Mutating a minibinder against a DUF1573 domain-containing protein

The starting design is an 81-residue helical minibinder that rests its first two helices, and the loop between them, against a DUF1573 domain-containing protein from Eubacteriales. All structures and binding effects described here are computed, not measured in a laboratory.

Target sequence: MKDVIYDEFQNKVDEVLIRHANLLDILSKMGDAASKTNRSVIKSITNCGCVTLNVAKVDIPENLSYDALKEYKSEHLHGKPCPVCREKIEEELGRLEFYIAAICNTLDISMYDVLLKEYKKISTLGRYSLY

Starting binder sequence: GKQKEYEFSYLSNLFRILYQDMSDDDDDEEDKENYAKFAYKIVKQLLGDEAKKIVSFFLYFVKNGLSLEDFLKAFEEFMNQ

Co-folded model of the target and the binder:
Amino acid sequence: MKDVIYDEFQNKVDEVLIRHANLLDILSKMGDAASKTNRSVIKSITNCGCVTLNVAKVDIPENLSYDALKEYKSEHLHGKPCPVCREKIEEELGRLEFYIAAICNTLDISMYDVLLKEYKKISTLGRYSLY
Amino acid sequence: GKQKEYEFSYLSNLFRILYQDMSDDDDDEEDKENYAKFAYKIVKQLLGDEAKKIVSFFLYFVKNGLSLEDFLKAFEEFMNQ
Repeated sequence: MKDVIYDEFQNKVDEVLIRHANLLDILSKMGDAASKTNRSVIKSITNCGCVTLNVAKVDIPENLSYDALKEYKSEHLHGKPCPVCREKIEEELGRLEFYIAAICNTLDISMYDVLLKEYKKISTLGRYSLY
Repeated sequence: GKQKEYEFSYLSNLFRILYQDMSDDDDDEEDKENYAKFAYKIVKQLLGDEAKKIVSFFLYFVKNGLSLEDFLKAFEEFMNQ
């Protein structure tokens, strides 16, 4: 049933996007959706304040093991998006997913197959994944 | 070393995100001020007193539509001195 939902979503996006099926338009809008996703997260910090970000200068000893290095985290995120900010962030994430599906439709790529391949990769490599 | 590379990488990501957001004409002057305050806060927390100079230089690039990559190159040179 999960793979059916991905297929149904991808098909619905194809049906909705009739007048704007040009590749360059879709790529432009996907870039915009990614930017607005970032912007909505940043505004929860800069405008609302429901989320706060602080960074501390960290003096990293040379002799630390890799596992001990994790305890020297310099970035600290506090709070969670309030309902208004959460709704906005979810809205922008949804637009991003919409245009990802549109790219997949344009290039005849299965969105579910992409997800599954990535899931198998990260499940196999774990912390050795290259990101 | 590792600390300097971390600081440069982290702040470069900050500047990339803010350059993109601040170049969007949808924002008013209060939004732009909030971005500038945020940039100053984070840069000051990592680089201290140099923050005013660095952020002012960044904002000059944003205001005049100058290349982000040219700013980041100059910033990298600053960090390596």

The binder's second helix lays Phe38, Ile42 and Leu46 on a nonpolar patch formed by the target's Ile45, Thr46, Leu53 and Val55. The binder's acidic Asp24, Asp27 and Asp31 pair with the basic Arg39 and Lys43 on a target helix. Its first helix runs from the target's Val58 and Ser74 toward Ser35. Both chains have an Ile42, so watch which is meant. Every mutation is made in the binder, on the running best.

Round 1 changes glutamine 3 to methionine and tyrosine 6 to threonine, for a predicted loss of affinity. Gln3 hydrogen-bonds to the backbone of target Val58, which methionine only grazes. Tyr6 lies against target Ser74 and hydrogen-bonds to it, while the shorter threonine makes no lasting contact. Either loss could matter, and the starting design stays.

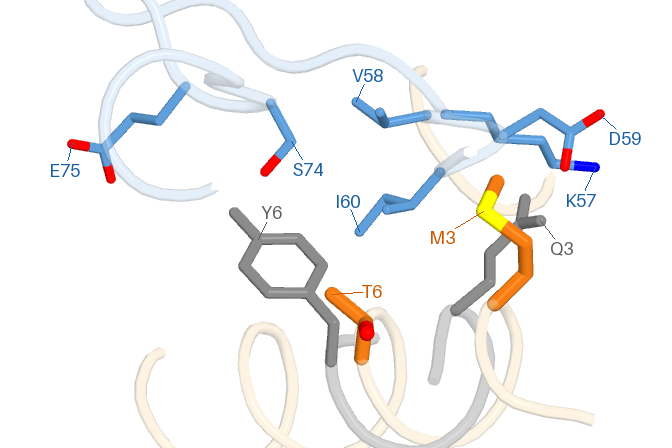
Glutamine 3 to methionine and tyrosine 6 to threonine near target Val58 and Ser74, with old side chains gray, new ones orange and target residues blue. Dashes in these pictures mark polar contacts in a single prediction; the description keeps to bonds found in a majority of the models.

Round 2 changes glutamate 7 to tyrosine and tyrosine 40 to leucine, and the predicted effect on binding is favorable. Glu7 only brushes target Lys57, whereas Tyr7 reaches the backbone of target Val58 with a hydrogen bond. Position 40 has no stable target contact in either form, and binder Tyr6 loses its bond to Ser74. The new bond is a plausible cause, though the pair is not separated here. Both mutations are carried forward.

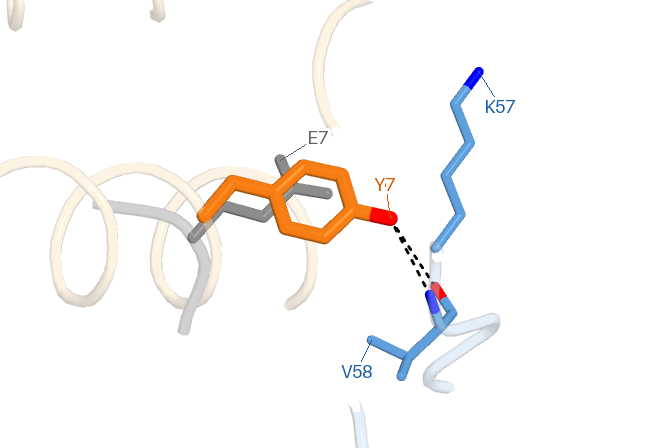
Glutamate 7 to tyrosine, beside target Lys57 and Val58.

Round 3 changes phenylalanine 38 to tryptophan, and binding is expected to decrease relative to the running best. Phe38 sits against target Ile45, Thr46 and Leu53. The larger ring keeps Ile45 and Thr46 but trades Leu53 for target Ile42. Binder Lys41 loses its bond to the Leu53 backbone, and binder Asp21 and Asp24 lose contacts with target Arg39. The extra bulk probably disturbs how the binder sits.

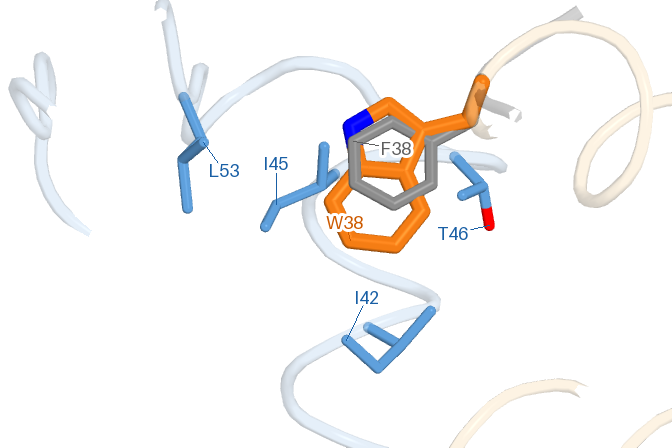
Phenylalanine 38 to tryptophan, among target Ile42, Ile45, Thr46 and Leu53.

Round 4, glutamine 3 to leucine with glutamine 45 to arginine, is predicted to bind more loosely than the running best. Leu3 touches target Val58 but cannot hydrogen-bond to it. Arg45 still leans on target Val55, yet lacks the bonds Gln45 makes to target Asn54 and the Val55 backbone. Binder Lys41 also lets go of Asn54. Both mutations give up hydrogen bonds, so neither can take the blame alone.

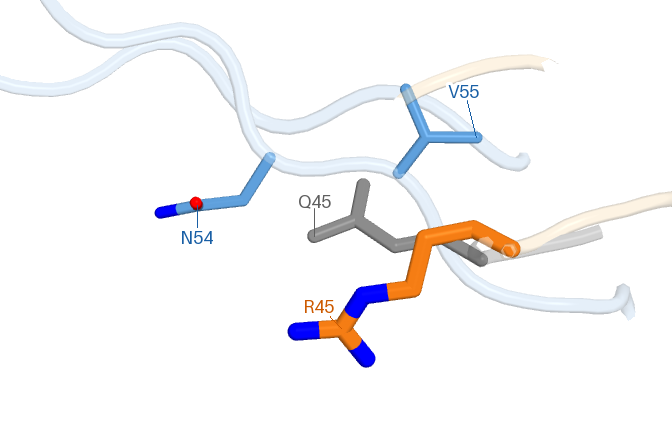
Glutamine 45 to arginine, beside target Asn54 and Val55.

In round 5, should the binder carry aspartate 31 to tryptophan, its modelled affinity falls. Asp31 forms a salt bridge with target Lys43 and a hydrogen bond with target Asn47. Tryptophan merely rests on the lysine, and binder contacts with target Arg39 and Ile42 slip as well. A small, charged side chain seems to suit this polar spot better than a broad ring.

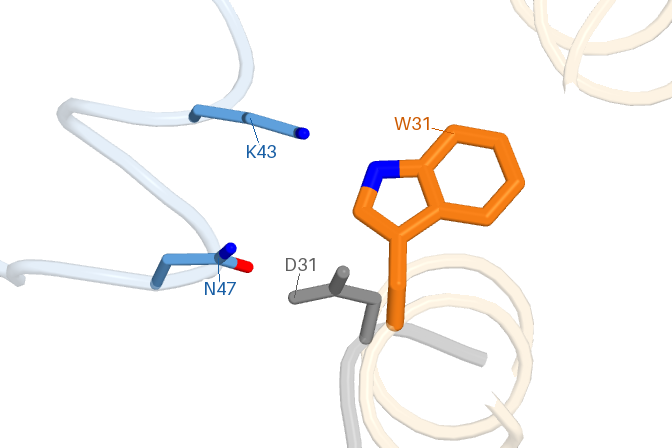
Aspartate 31 to tryptophan, near target Lys43 and Asn47.

Round 6 changes isoleucine 42 to arginine and brings a large predicted loss of affinity. The binder's Ile42 nestles against target Leu53 and Val55. With arginine the complex has no reliable modelled arrangement, so new contacts cannot be read. The likely problem is a charge forced onto a nonpolar surface that cannot replace the water it gives up.

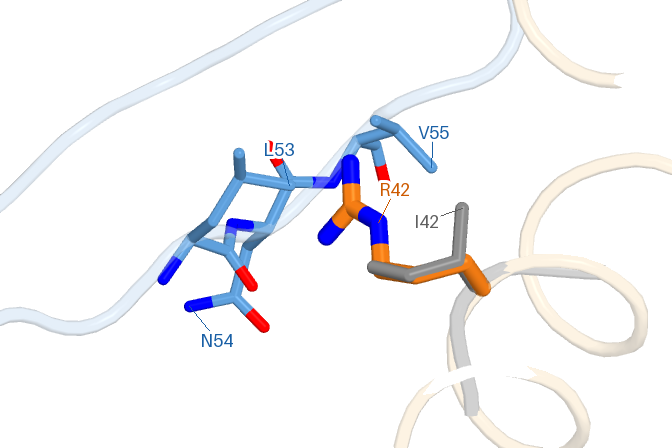
Isoleucine 42 to arginine, laid onto the earlier design's pose beside target Leu53, Asn54 and Val55.

In round 7, the computed effect of phenylalanine 38 to tyrosine is strongly detrimental. The ring keeps target Ile45, Thr46 and Leu53, and even adds a hydrogen bond to the Leu53 backbone. However, binder Lys41 loses its own bond to that backbone, binder Asn34 comes off Thr46, and binder Asp21 loses its backbone bond to target Arg39. As with tryptophan, the site may have no room for more than phenylalanine, though the contacts do not fully explain so large a drop.

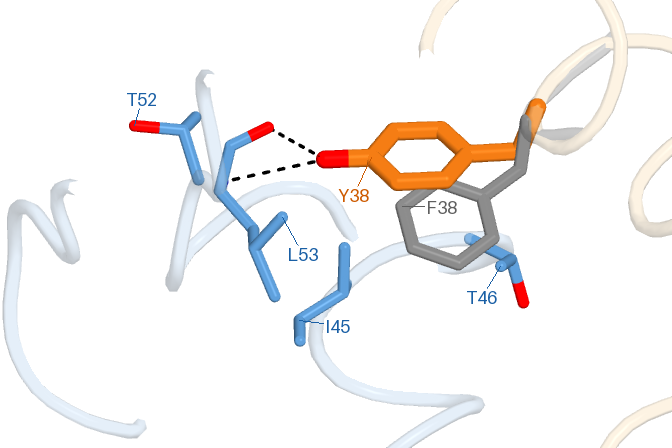
Phenylalanine 38 to tyrosine, with target Ile45, Thr46, Thr52 and Leu53.

Round 8 changes isoleucine 42 to phenylalanine, and binding is expected to weaken. The ring covers target Leu53 and Val55, as isoleucine does, and extends to Asn54. Meanwhile binder Gln45 loses its hydrogen bonds to Asn54 and the Val55 backbone. Being nonpolar is apparently not enough here, since a bulky side chain can crowd out a neighbor's bonds.

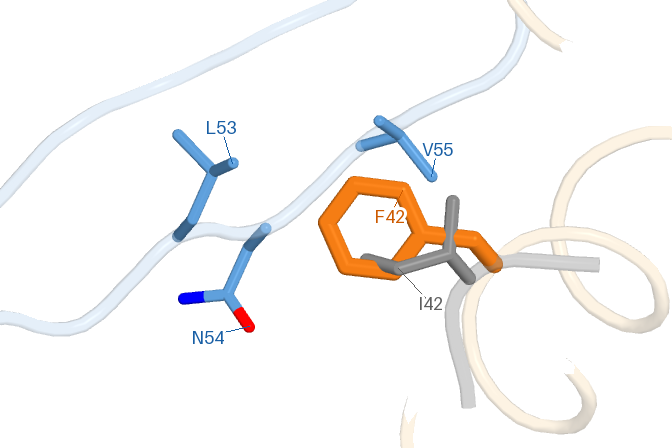
Isoleucine 42 to phenylalanine, against target Leu53, Asn54 and Val55.

Round 9 tries glutamine 3 to leucine alone, which is predicted to be looser than the running best. Leucine gives up the bond to the target Val58 backbone and settles on target Ile60. Binder Tyr6 loses its packing against Ile60 and Ser74, though it regains a hydrogen bond to Ser74. With the mutation isolated, it appears that a nonpolar contact does not repay the loss of the glutamine's bond.

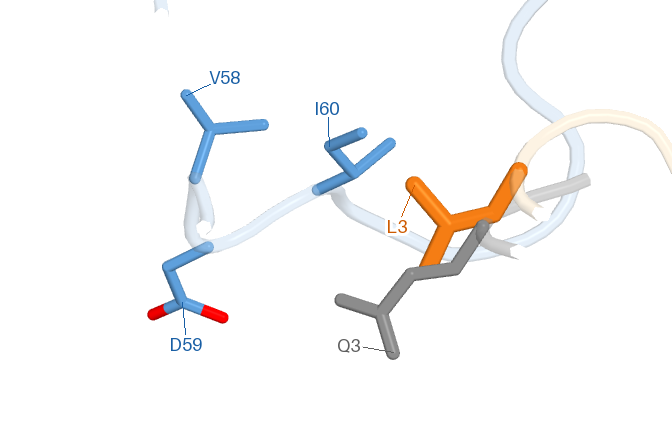
Glutamine 3 to leucine, near target Val58, Asp59 and Ile60.

In round 10, should the binder carry isoleucine 17 to threonine and phenylalanine 38 to tyrosine, its predicted affinity falls sharply. In the running best, Ile17 touches target Ile42 and Phe38 covers the nonpolar patch. The variant yields no trustworthy pose. Tyr38 is already very costly alone, so this says little about threonine at position 17.

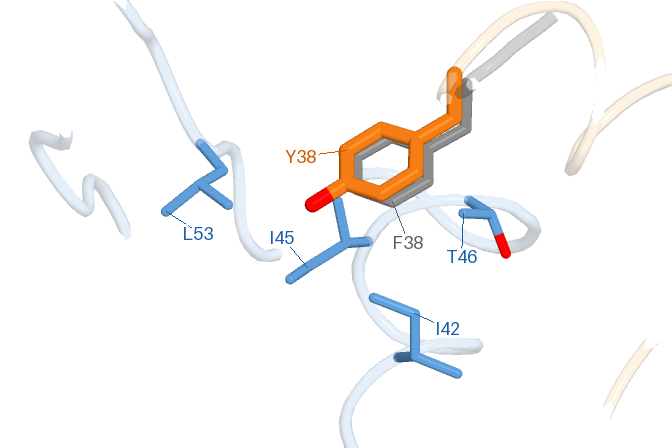
Phenylalanine 38 to tyrosine, shown with target Ile42, Ile45, Thr46 and Leu53.

Round 11 pairs glutamine 3 to methionine with isoleucine 42 to valine, for a predicted loss of affinity. Met3 exchanges the bond to target Val58 for contact with target Ile60, and binder Tyr6 no longer lies against target Ser74. Valine, a carbon shorter than isoleucine, hardly reaches target Leu53 and Val55. Either mutation could contribute, although the result fits the earlier replacements of Gln3.

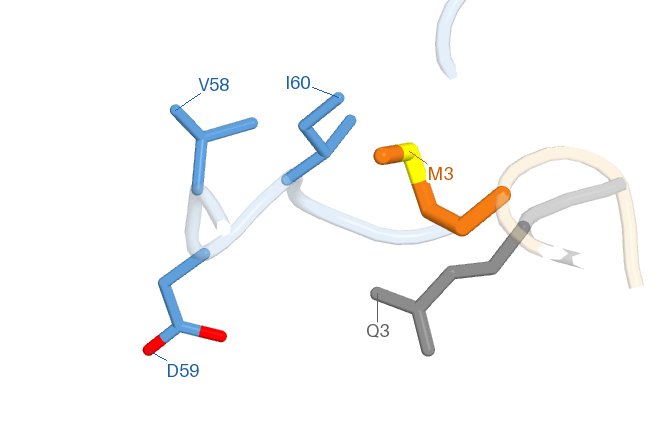
Glutamine 3 to methionine, near target Val58, Asp59 and Ile60.

In round 12, the predicted effect of aspartate 21 to tyrosine with isoleucine 42 to valine is neutral. Asp21 contacts only target Arg39, while Tyr21 spreads across target Asn38, Arg39 and Ile42 and hydrogen-bonds to the Arg39 backbone. Binder Asp26 gains a salt bridge to Arg39, and binder Ile17 and Asp24 lose packing contacts. Val42 keeps target Val55 but loses Leu53. A gain at one site may offset a cost at the other, but the pair cannot establish that. Neither mutation is kept.

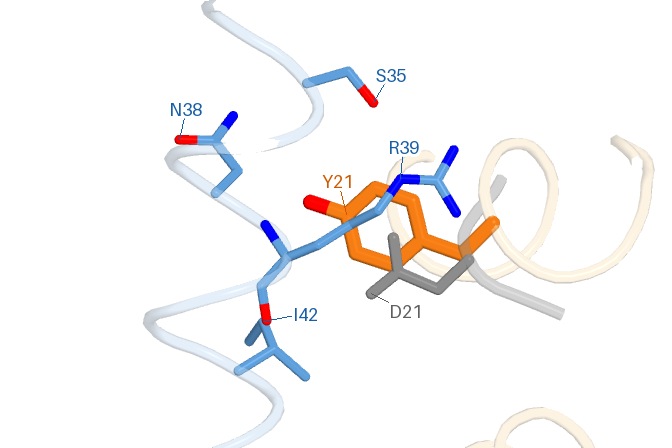
Aspartate 21 to tyrosine, beside target Ser35, Asn38, Arg39 and Ile42.

Round 13 changes tyrosine 7 to aspartate, and binding is expected to decrease. The bond to the target Val58 backbone disappears, and Asp7 only skims target Lys57, much as the original glutamate does. Binder Tyr6 recovers its bond to target Ser74, evidently without making up the difference. This supports the inference that tyrosine's reach is worth more here than an acid near the lysine.

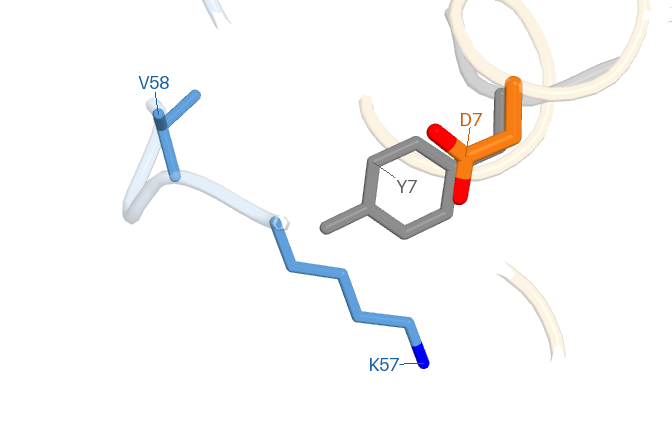
Tyrosine 7 to aspartate, beside target Lys57 and Val58.

Round 14, aspartate 21 to phenylalanine, is predicted to bind more tightly than the running best. The backbone hydrogen bond to target Arg39 goes, but the ring spans target Asn38, Arg39 and Ile42. Binder Ile17 comes off target Ile42, and binder Asp24 stops packing against Arg39. Binder Asp26 gains a salt bridge to Arg39, though it also nears the like-charged target Asp32. An aromatic face probably suits the arginine's long side chain and the adjacent isoleucine, while the loop's acids still satisfy the charge. Phe21 is carried forward.

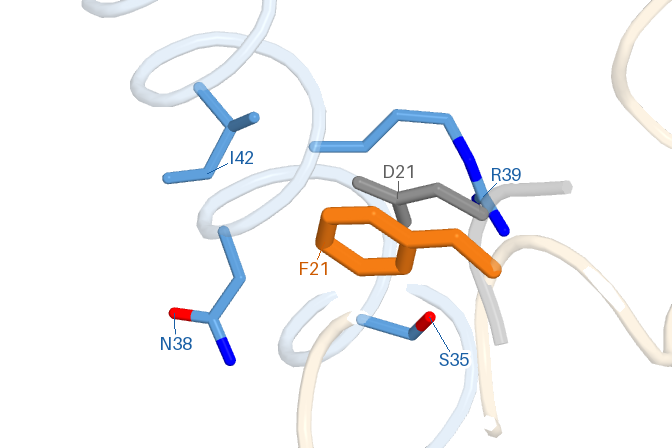
Aspartate 21 to phenylalanine, beside target Ser35, Asn38, Arg39 and Ile42.

In round 15, should the binder carry serine 56 to asparagine, its computed affinity holds steady. The position lies on the third helix, and neither side chain makes lasting contact with the target, so little change is unsurprising. Serine stays.

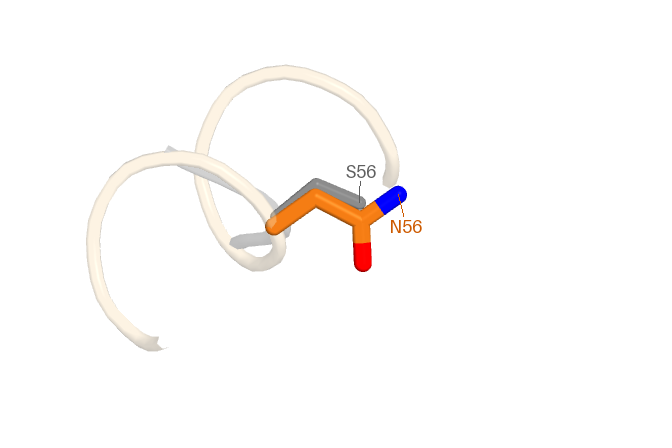
Serine 56 to asparagine, with no target residue close enough to draw.

Round 16 combines aspartate 26 to glutamate with isoleucine 42 to leucine, and predicted affinity is about level. Glu26 rests on target Arg39 without the salt bridge, but also avoids the close approach to target Asp32, changes that may cancel. Leu42 retains target Leu53 and Val55, while binder Phe38 loses touch with Leu53. The running best is unchanged.

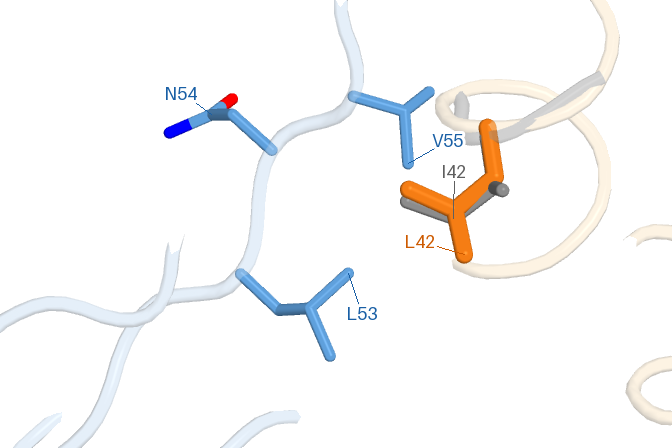
Isoleucine 42 to leucine, with target Leu53, Asn54 and Val55.

In round 17, the predicted effect of isoleucine 42 to leucine alone is neutral. Leucine matches isoleucine in size and nonpolar character and lies against the same target Leu53 and Val55. This suggests that the site tolerates different branching, and that Glu26 has little net effect in the previous round. Isoleucine stays.

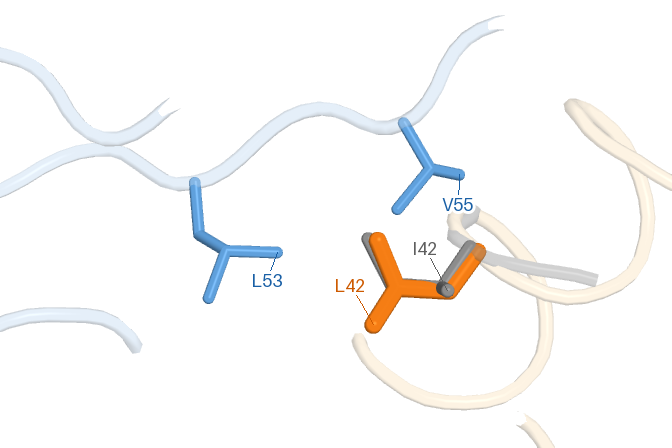
Isoleucine 42 to leucine, against target Leu53 and Val55.

The best design overall comes from round 14 and carries glutamate 7 to tyrosine, aspartate 21 to phenylalanine and tyrosine 40 to leucine. It is predicted to bind far better than the start, and its interface is modelled with confidence.

Final binder sequence: GKQKEYYFSYLSNLFRILYQFMSDDDDDEEDKENYAKFALKIVKQLLGDEAKKIVSFFLYFVKNGLSLEDFLKAFEEFMNQ

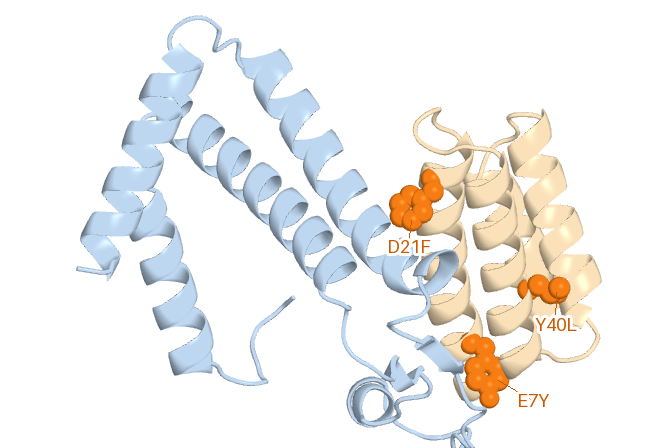
The whole final complex, with the target pale blue, the binder pale orange and side chains that differ from the start as orange spheres.

For this target, the predictions favor a closely fitted nonpolar center. That means phenylalanine at binder position 38, against target Ile45, Thr46 and Leu53, and isoleucine or leucine at position 42, against target Leu53 and Val55. They disfavor tyrosine or tryptophan at 38 and arginine or phenylalanine at 42, while valine at 42 remains uncertain.

On the target helix, they favor phenylalanine at binder position 21, lying across Asn38, Arg39 and Ile42. They also favor keeping Asp31, which pairs with target Lys43 and Asn47, over a bulky ring. Binder Asp24 and Asp27 supply further salt bridges, though neither is tested.

Along the target's strand and loop, the predictions favor side chains that hydrogen-bond to exposed backbone, with binder Gln3 and Tyr7 both reaching Val58. Binder Gln45, bonded to target Asn54 and Val55, and Tyr6, lying on target Ile60, Leu69, Tyr72 and Ser74, also look worth keeping, although each is changed only in a pair. The substitutions to avoid here are those that trade a backbone bond away, such as a nonpolar side chain at position 3 or a short acid at position 7.